# Editing a nanobody against an Acinetobacter winged helix-turn-helix regulator

The target is a winged helix-turn-helix transcriptional regulator from Acinetobacter.

Target sequence: MELSLYKLNLGSYIGSKQGHQAFSEFTDQVDAAKKISVFNISFKDIEQIDACFAIAGIVALCRLYKGEKHFYLSDIQNRDILTNLSCVATVYDLPLLILHDNQNTEWIGKALTPNNAELLTYIYSKPKVTTAIIAKKFELSVPNASIKLKKLYDQGYLVATKQDAVSGGHEYIYQPILSFSAAIA

Starting nanobody, numbered sequentially rather than by an antibody scheme: QVQLVESGGGSVQPGGSLRLSCVVSGYVSSINVVGWFRQVPGKGLEWVSGIELEDGDTYYADSVKGRFTISQDNAKNTVYLQMNSLKPEDTAMYYCAAVSLNLSERTRRSYWGKGTQVTVSS

This is the structural model for those sequences.
């Protein structure tokens, strides 16, 4: 579902007051969309932002819905916007997924460790994984795989869905924020 | 640089079969997933099928499950879509797409072919 900055009739977003305005508008839209878990924040026709806007609007939104809703950013055509978002993403330890016009994506924020990069590369090549799939693939105990997956989820790299297991407990299904099919659709 | 070339499209009667090929060239060792998509004029792009190249896992849209089979030949860097029991509603431009994941550099890139036309008419 698209959350559009340009439809708020502002071409530039400067300062925390405008950040709170965008935050309030977007939370209303997200809360109204109860069945949607992944949202697109569109920067179409936005000429500039600053760090104060990014913190009060974008970071605040992502943190409010941590573990429930996920966001990716698109239509960023001004490199200064991307630079400000990258700085904020790094400082706040909030990885942000950027969708480019050519359907390519990139993550901004802190660098991944080699082990986490390998694990995420495998997960992002699948529509979904379970803890058991990861434990088997990487020769880990189930508890160790669960801890690694939870950490990546908590950092914002994965969508998680809880399902009831046949044994009477529950299990988690982990998915990319943008799957192969979703990134293209 | 990765390039994809589709072939094998054409015209066929309902109930017929076609096999599409997608030849992947360039840095093919970087490709993690290959998929087929289709577009009917005036409609959006629809995902059809995909294959994860490391484990060989295959995935299908409900509309083609049981009729279409995706496969790979690593020696030829080629992915195939075998289309059986074709229906008029399968008429579309078919695109091959490849996904390269480099999460050490935190990037995901998609590469697209130019498409091959499939027409199913009585």
């Amino acid at each position: 579902m698209e959350l559009s900055l340009y439809k708020l009739n502002l071409g530039s977003y400067i300062g925390s007051k405008q950040g709170h305005q965008a935050f309030s508008e977007f939370t209303d839209q997200v809360d109204a969309a109860k069945k949607i878990s992944v949202f697109n924040i569109s920067f179409k026709d936005i000429e500039q932002i600053d760090a104060c806007f990014a913190i009060a609007g974008i970071v605040a939104l992502c943190r409010l819905y941590k573990g429930e809703k996920h966001f990716y950013l698109s239509d960023i055509q001004n490199r200064d916007i991307l630079t400000n978002l990258s700085c904020v993403a790094t400082v706040y330890d909030l990885p942000l997924l950027i969708l480019h016009d050519n359907q390519n994506t990139e993550w901004i924020g802190k660098a991944l460790t080699p082990n986490n990069a390998e694990l995420l590369t495998y997960i992002y090549s699948k529509p979904k994984v379970t803890t058991a799939i990861i434990a088997k693939k990487f020769e880990l105990s189930v508890p160790n795989a669960s801890i690694k997956l939870k950490k990546l989820y908590d950092q914002g790299y994965l969508v998680a869905t809880k399902q009831d297991a046949v044994s009477g407990g529950h299990e988690y299904i982990y998915q990319p924020i943008l799957s192969f099919s979703a990134a293209i659709a | 640089q990765v390039q994809l070339v589709e072939s094998g499209g054409g015209s066929v009667q309902p109930g017929g079969s076609l096999r599409l090929s997608c030849v992947v060239s360039g840095y093919v060792s970087s490709i993690n997933v290959v998929g087929w998509f289709r577009q009917v004029p005036g409609k959006g792009l629809e995902w059809v099928s995909g294959i994860e190249l490391e484990d060989g896992d295959t995935y299908y849209a409900d509309s083609v499950k049981g009729r279409f089979t995706i496969s790979q030949d690593n020696a030829k860097n080629t992915v195939y879509l075998q289309m059986n029991s074709l229906k008029p509603e399968d008429t579309a431009m078919y695109y091959c797409a490849a996904v390269s994941l480099n999460l050490s550099e935190r990037t995901r890139r998609s590469y697209w072919g130019k498409g091959t036309q499939v027409t199913v008419s009585s």

Every structure and every effect on binding described here is a computed prediction, not a measurement.

## Step 1: Leu103Val + Arg109Asp

Leu103Val + Arg109Asp is predicted to impair binding relative to the starting design, which remains the reference. In the binder's CDR3, Leu103 rests against target helix residues Ala117, Leu120, Thr121 and Tyr124, while Arg109 touches target Asn104. The variant cannot be placed reliably, so its contacts are unknown. Valine may be too short to reach the helix, but the charge reversal at 109 could also be responsible.

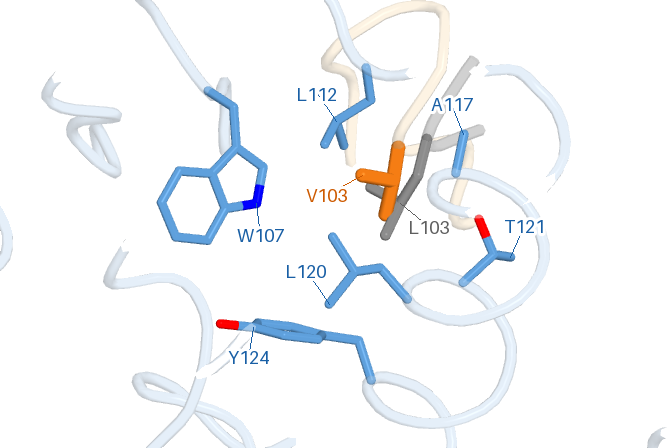
Leu103Val near target Ala117, Leu120, Thr121 and Tyr124, with the old side chain gray, the new one orange and target residues blue. Throughout, dashed lines are the polar contacts of just the one model drawn; the text follows the consensus of the predictions, so the two can differ.

## Step 2: Tyr59Ser + Arg106Leu

Together, Tyr59Ser + Arg106Leu are predicted to impair binding. In the reference, Tyr59 of CDR2 lies against target Pro127. Arg106 of CDR3 pairs backbone to backbone with target Trp107, leans on that residue, and hydrogen-bonds to the backbone of target Gly109 and Lys110. No dependable pose emerges. Serine lacks the ring and leucine has no side-chain hydrogen-bond donor, so either loss could matter.

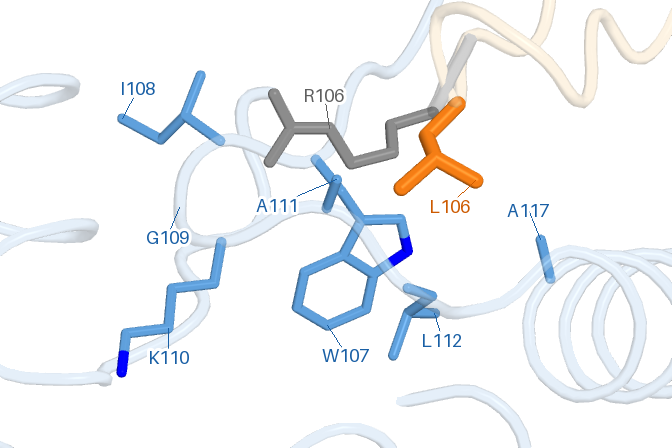
Arg106Leu beside target Trp107, Gly109, Lys110 and Leu112.

## Step 3: Tyr59Gln

On its own, Tyr59Gln is predicted to impair binding. The variant's placement is uncertain, but a single edit shows that this position matters. A flexible, polar amide is probably a poor substitute for an aromatic face against the ring of target Pro127.

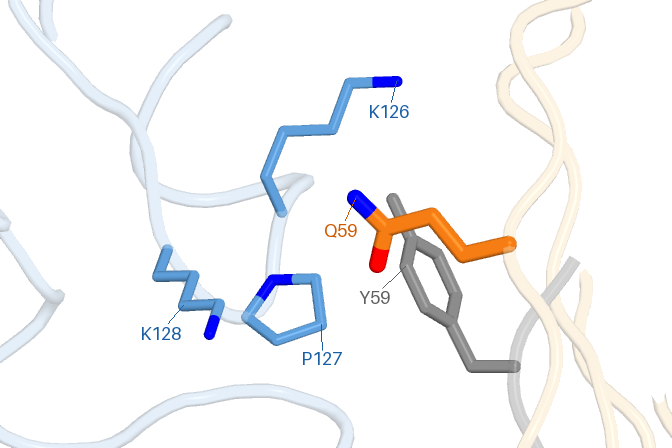
Tyr59Gln with target Lys126, Pro127 and Lys128.

## Step 4: Arg108Phe

Arg108Phe, in CDR3, is predicted to impair binding. The binder's Arg108 forms a backbone-to-backbone hydrogen bond with target Thr105, which phenylalanine could in principle keep. That contact therefore does not explain the result, and the variant gives no trustworthy pose to inspect.

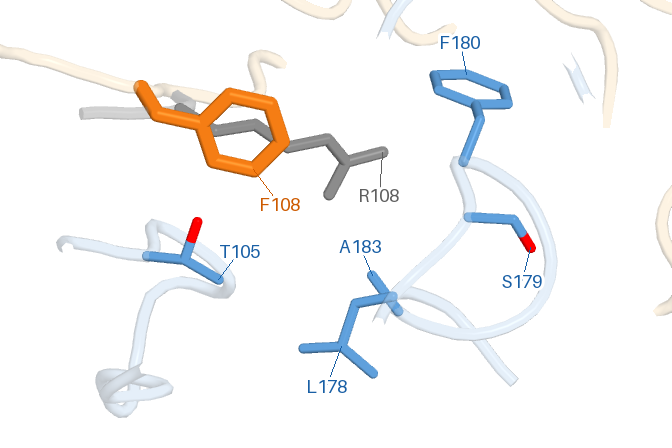
Arg108Phe, laid onto the reference pose, near target Thr105, Ser179 and Phe180.

## Step 5: Asp55Gly + Arg106Met

The pair Asp55Gly + Arg106Met is predicted to impair binding. Asp55 of CDR2 hydrogen-bonds to target Tyr122 and forms salt bridges with target Lys126 and Lys137. Glycine removes that carboxylate, while methionine keeps much of Arg106's length without its polar tip. The modelled complex is unreliable, and the two effects cannot be separated.

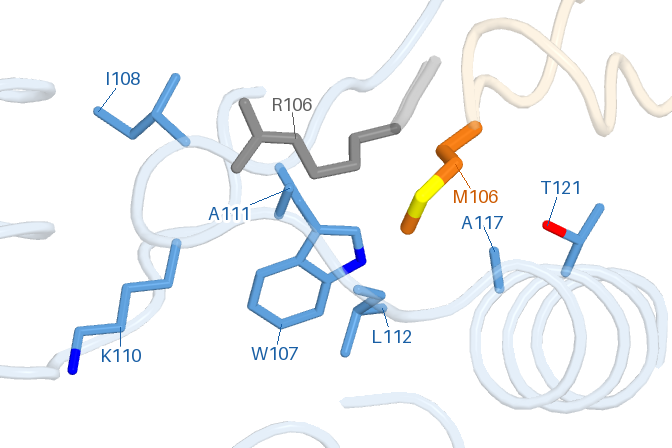
Arg106Met among target Trp107, Lys110, Ala111 and Leu112.

## Step 6: Tyr59Trp + Leu101Thr

Tyr59Trp + Leu101Thr is predicted to leave binding about unchanged, so the reference stays. The binder's Trp59 keeps the contact with target Pro127 and adds Lys126. In CDR3, Leu101 touches target Thr121, Tyr124 and Ser125, whereas threonine reaches only Thr121, and binder Leu103 loses its own contact with that residue. A gain may offset a loss, or both edits may be nearly neutral.

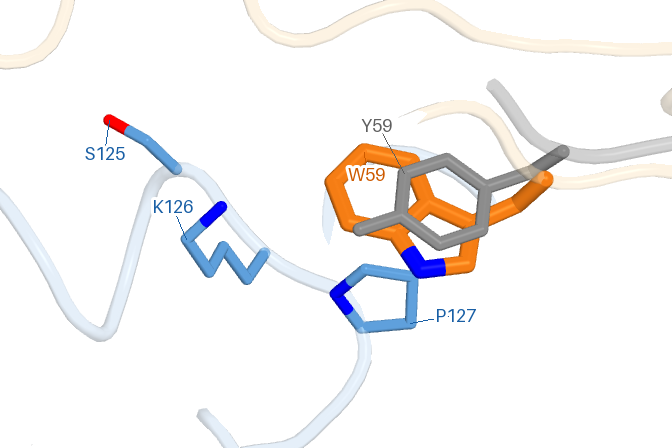
Tyr59Trp next to target Ser125, Lys126 and Pro127.

## Step 7: Arg106Asp

The single edit Arg106Asp is predicted to impair binding. Arginine can donate hydrogen bonds to backbone carbonyls, which probably suits the target loop at Gly109 and Lys110. Aspartate is short and negative, and its side chain cannot do the same. This is an inference from the reference, since the variant has no well-defined placement.

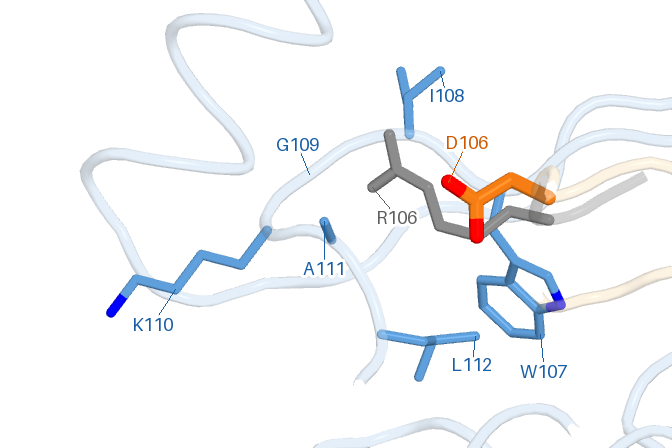
Arg106Asp and the target stretch from Trp107 to Leu112.

## Step 8: Asn32Ser + Arg106Met

Combining Asn32Ser + Arg106Met is predicted to impair binding. Asn32 of CDR1 only grazes target Thr121 and Ser125, so suspicion falls on the loss of Arg106's hydrogen bonds. Neither edit is tested alone, however, and the new pose is too uncertain to read.

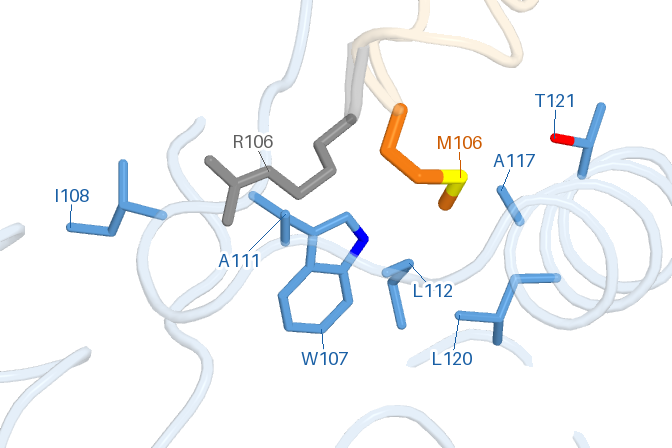
Arg106Met with target Trp107, Leu112, Ala117 and Leu120.

## Step 9: Leu101Asn + Ser104Tyr

Leu101Asn + Ser104Tyr is predicted to improve binding greatly, and this variant becomes the reference. The binder's Asn101 still lies against target Tyr124 and now hydrogen-bonds to its backbone and to target Ser125, using polar groups that leucine could only cover. Where Ser104 merely brushes target Ala117, tyrosine spreads across target Pro114, Ala117 and Glu118.

Other CDR3 residues gain too. Leu103 adds contact with target Leu112 and a backbone hydrogen bond to target Thr121, and Arg108 settles against target Thr105. The loop appears better seated along the helix, though this step cannot divide the credit between the edits.

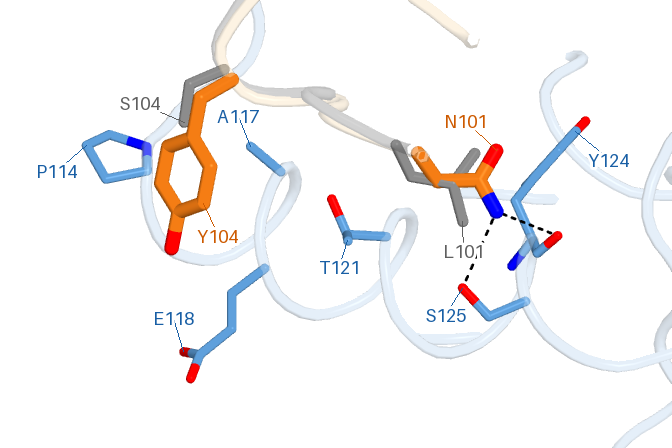
Leu101Asn + Ser104Tyr along target Pro114, Ala117, Glu118, Thr121, Tyr124 and Ser125.

## Step 10: Val99Tyr + Arg106Val

Against the new reference, Val99Tyr + Arg106Val is predicted to impair binding severely. Val99 of CDR3 sits against target Phe180, where tyrosine may be too bulky. Valine at 106 cannot supply arginine's side-chain hydrogen bonds to the target loop. Without a credible pose, both explanations remain open.

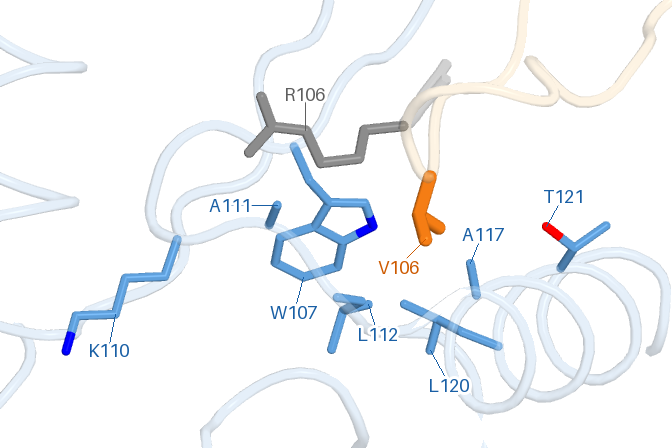
Arg106Val near target Trp107, Lys110, Ala111 and Leu112.

## Step 11: Asn102Tyr + Ser110His

The CDR3 edits Asn102Tyr + Ser110His are predicted to impair binding strongly. Asn102 hardly reaches target Thr121, whereas tyrosine contacts target Trp107, Thr121 and Tyr124 and hydrogen-bonds to Thr105 and, through its backbone, Thr121. The binder's His110 keeps a backbone bond to target Asn104 and touches Ile184, but gives up serine's bond to the backbone of target Gln103.

Despite further gains nearby, binder Asn101 loses its packing and hydrogen bond with target Tyr124, and binder Glu52 loses contact with target Ser125. The new ring may displace Asn101 from a more valuable position. Added contacts do not guarantee a better predicted interface.

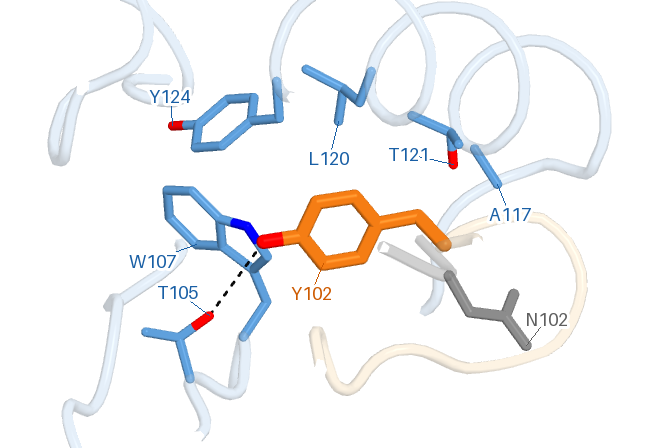
Asn102Tyr among target Thr105, Trp107, Thr121 and Tyr124.

## Step 12: Tyr104Ile

Tyr104Ile alone is predicted to impair binding sharply. Tyrosine covers target Pro114, Ala117 and Glu118, but isoleucine makes no consistent contact. Binder Leu103 also loses target Leu112, and binder Arg108 loses a hydrogen bond to the backbone of target Ser179. Hydrophobicity seems insufficient here, and the shape and reach of tyrosine probably matter.

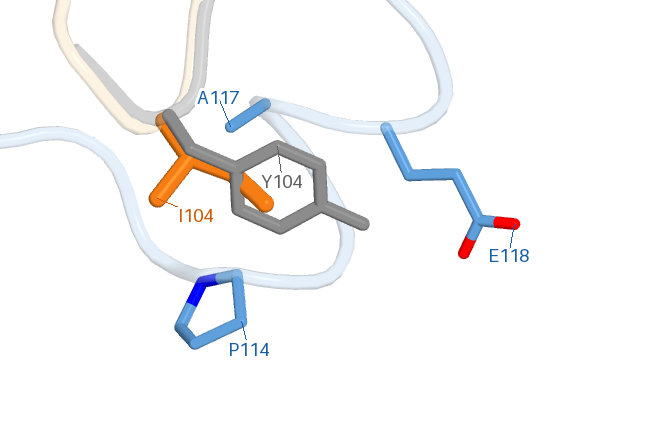
Tyr104Ile facing target Pro114, Ala117 and Glu118.

## Step 13: Ser110Val

Ser110Val is predicted to improve binding and is carried into the reference. Valine keeps the backbone hydrogen bond to target Asn104 and replaces serine's bond to the backbone of target Gln103 with packing against that residue. The gain comes even though binder Leu45 loses contact with target Ile184 and binder Arg108 loses its bond to target Ser179. Valine favors extended backbones, which may help beside this target strand.

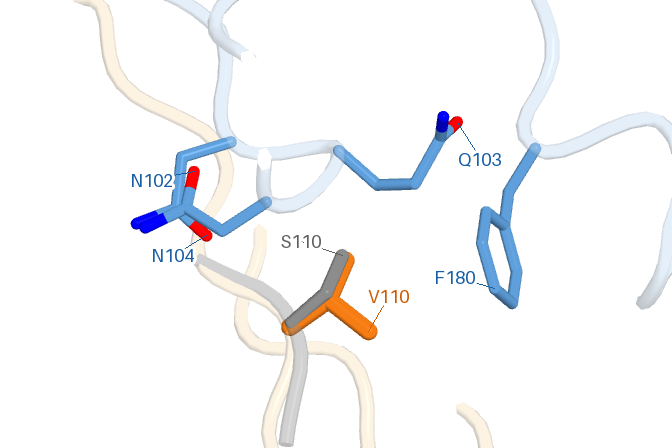
Ser110Val alongside target Asn102, Gln103, Asn104 and Phe180.

## Step 14: Arg106Glu

The charge reversal Arg106Glu is predicted to impair binding greatly. In the reference, arginine lies against target Trp107 and Ala111 and bonds to the backbone of Gly109 and Lys110. The variant cannot be positioned with confidence. Since glutamate, like the shorter aspartate, is unfavorable, this loop probably prefers a positive hydrogen-bond donor to an acid of either length.

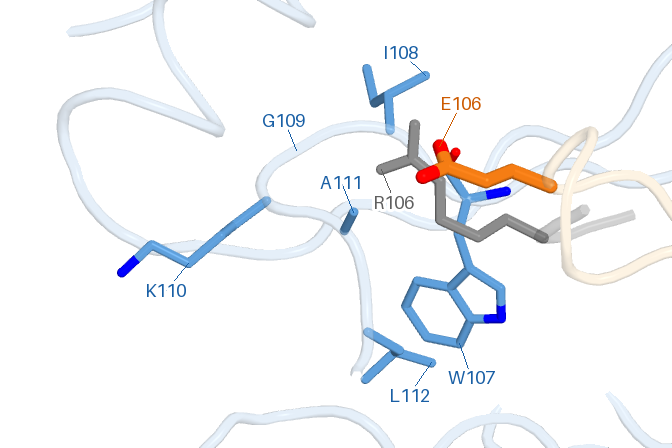
Arg106Glu beside target Trp107, Gly109, Lys110 and Ala111.

## Step 15: Leu103Phe + Arg109Lys

Leu103Phe + Arg109Lys is predicted to improve binding, and both edits join the reference. Phenylalanine keeps leucine's contacts with target Leu112, Ala117, Leu120 and Thr121, including the backbone hydrogen bond, and also reaches target Trp107 and Tyr124. Lysine only skims target Asn104, which arginine rests against. Fuller occupation of a largely hydrophobic pocket is the likelier cause, although neither edit is isolated.

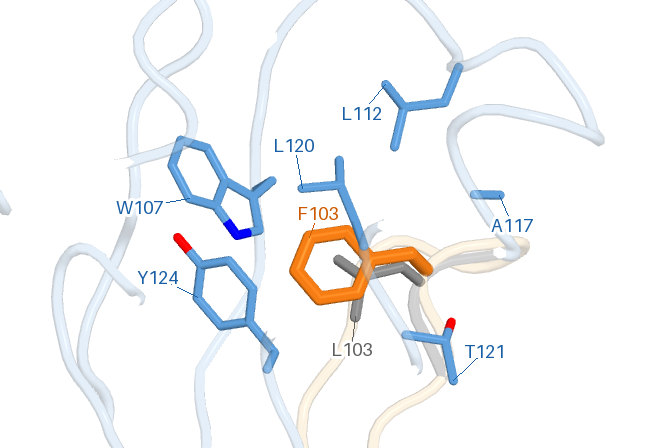
Leu103Phe surrounded by target Trp107, Leu112, Ala117, Leu120, Thr121 and Tyr124.

## Step 16: Tyr59Arg + Val99Ala

Made together, Tyr59Arg + Val99Ala are predicted to impair binding. Arginine still touches target Pro127 and alanine still touches target Phe180, though perhaps less snugly. Binder Asn32 and Trp112 gain contacts with target Ser125 and Gln103, respectively, but binder Asp55 loses its salt bridge to target Lys137. An added positive charge may disturb the acidic CDR2, or alanine may be too small.

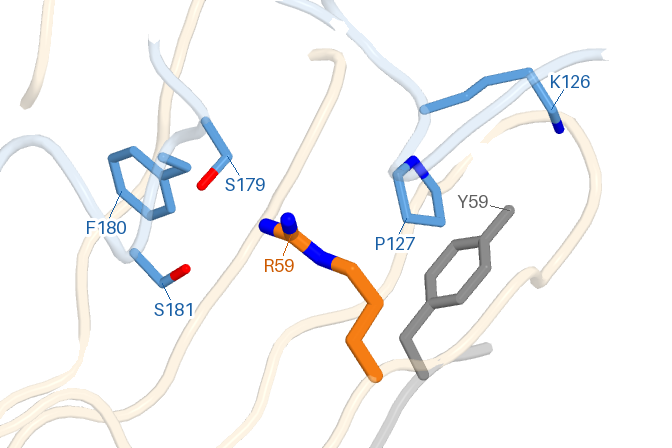
Tyr59Arg near target Lys126, Pro127, Phe180 and Ser181.

## Step 17: Asp57Phe + Tyr104Phe

Asp57Phe + Tyr104Phe is predicted to impair binding and is not kept. In CDR2, Asp57's salt bridge to target Lys126 gives way to a glancing contact, and Asp55 loses its bridge to target Lys137. The binder's Phe104 still covers target Pro114, Ala117 and Glu118. The lost charge pairing is thus the more plausible cause, though tyrosine's hydroxyl may also contribute.

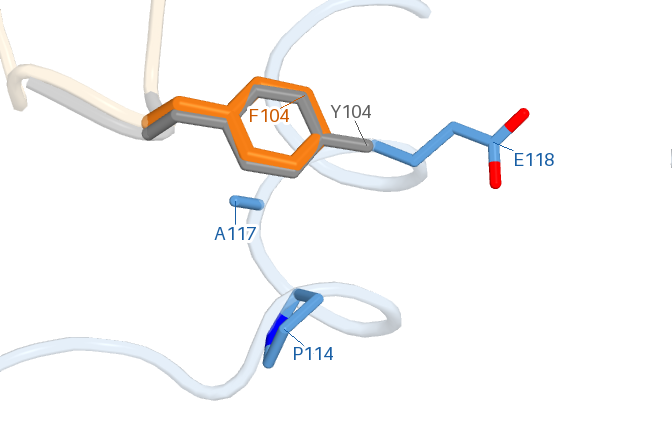
Tyr104Phe against target Pro114, Ala117 and Glu118.

## The final design

The best design is the reference from step 15, carrying Leu101Asn + Leu103Phe + Ser104Tyr + Arg109Lys + Ser110Val, all in CDR3. It is predicted to bind far better than the starting nanobody, with a confidently modelled interface.

Final sequence: QVQLVESGGGSVQPGGSLRLSCVVSGYVSSINVVGWFRQVPGKGLEWVSGIELEDGDTYYADSVKGRFTISQDNAKNTVYLQMNSLKPEDTAMYYCAAVSNNFYERTRKVYWGKGTQVTVSS

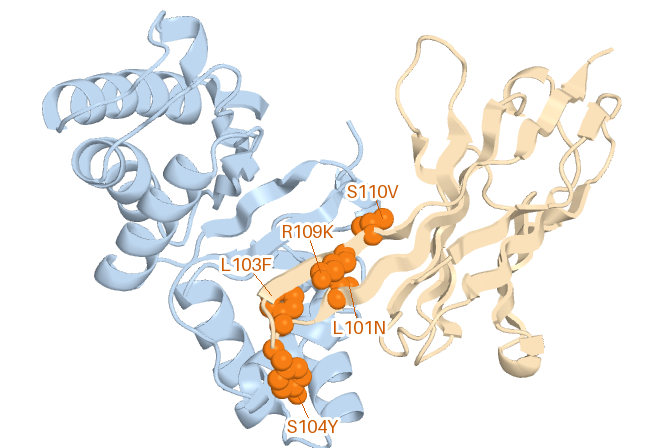
The final complex, with the target pale blue, the binder pale orange and the side chains that differ from the start as orange spheres.

## What this target wants from a binder

The predictions favor a CDR3 that engages both the target helix spanning Pro114 to Ser125 and the neighboring strand. Against the helix, they favor a hydrogen-bonding asparagine at binder position 101, a pocket-filling phenylalanine at 103 and a broad tyrosine ring at 104. These arrive in paired edits, and only 104 is also tested alone. Along the strand, binder positions 106, 108 and 110 make backbone hydrogen bonds, with arginine favored at the first two and valine at the third. Arg106 also reaches the backbone of target Gly109 and Lys110, and every variant lacking it fares worse.

In CDR2, the predictions favor keeping the acidic Glu52, Glu54, Asp55 and Asp57 opposite target Lys126 and Lys137, although the glutamates are never varied. An aromatic residue at binder position 59 appears to suit target Pro127. Binder Phe37, Leu45, Trp47, Ala97 and Val99 provide a hydrophobic surface for target Phe180, Ser181 and Ile184.

Single edits argue against an acid at binder position 106, glutamine at 59, isoleucine at 104 and phenylalanine at 108. With less certainty, paired edits suggest that the predictions also disfavor shrinking 103, resizing 99, removing CDR2's aspartates, or adding bulk at 102 and 110 together.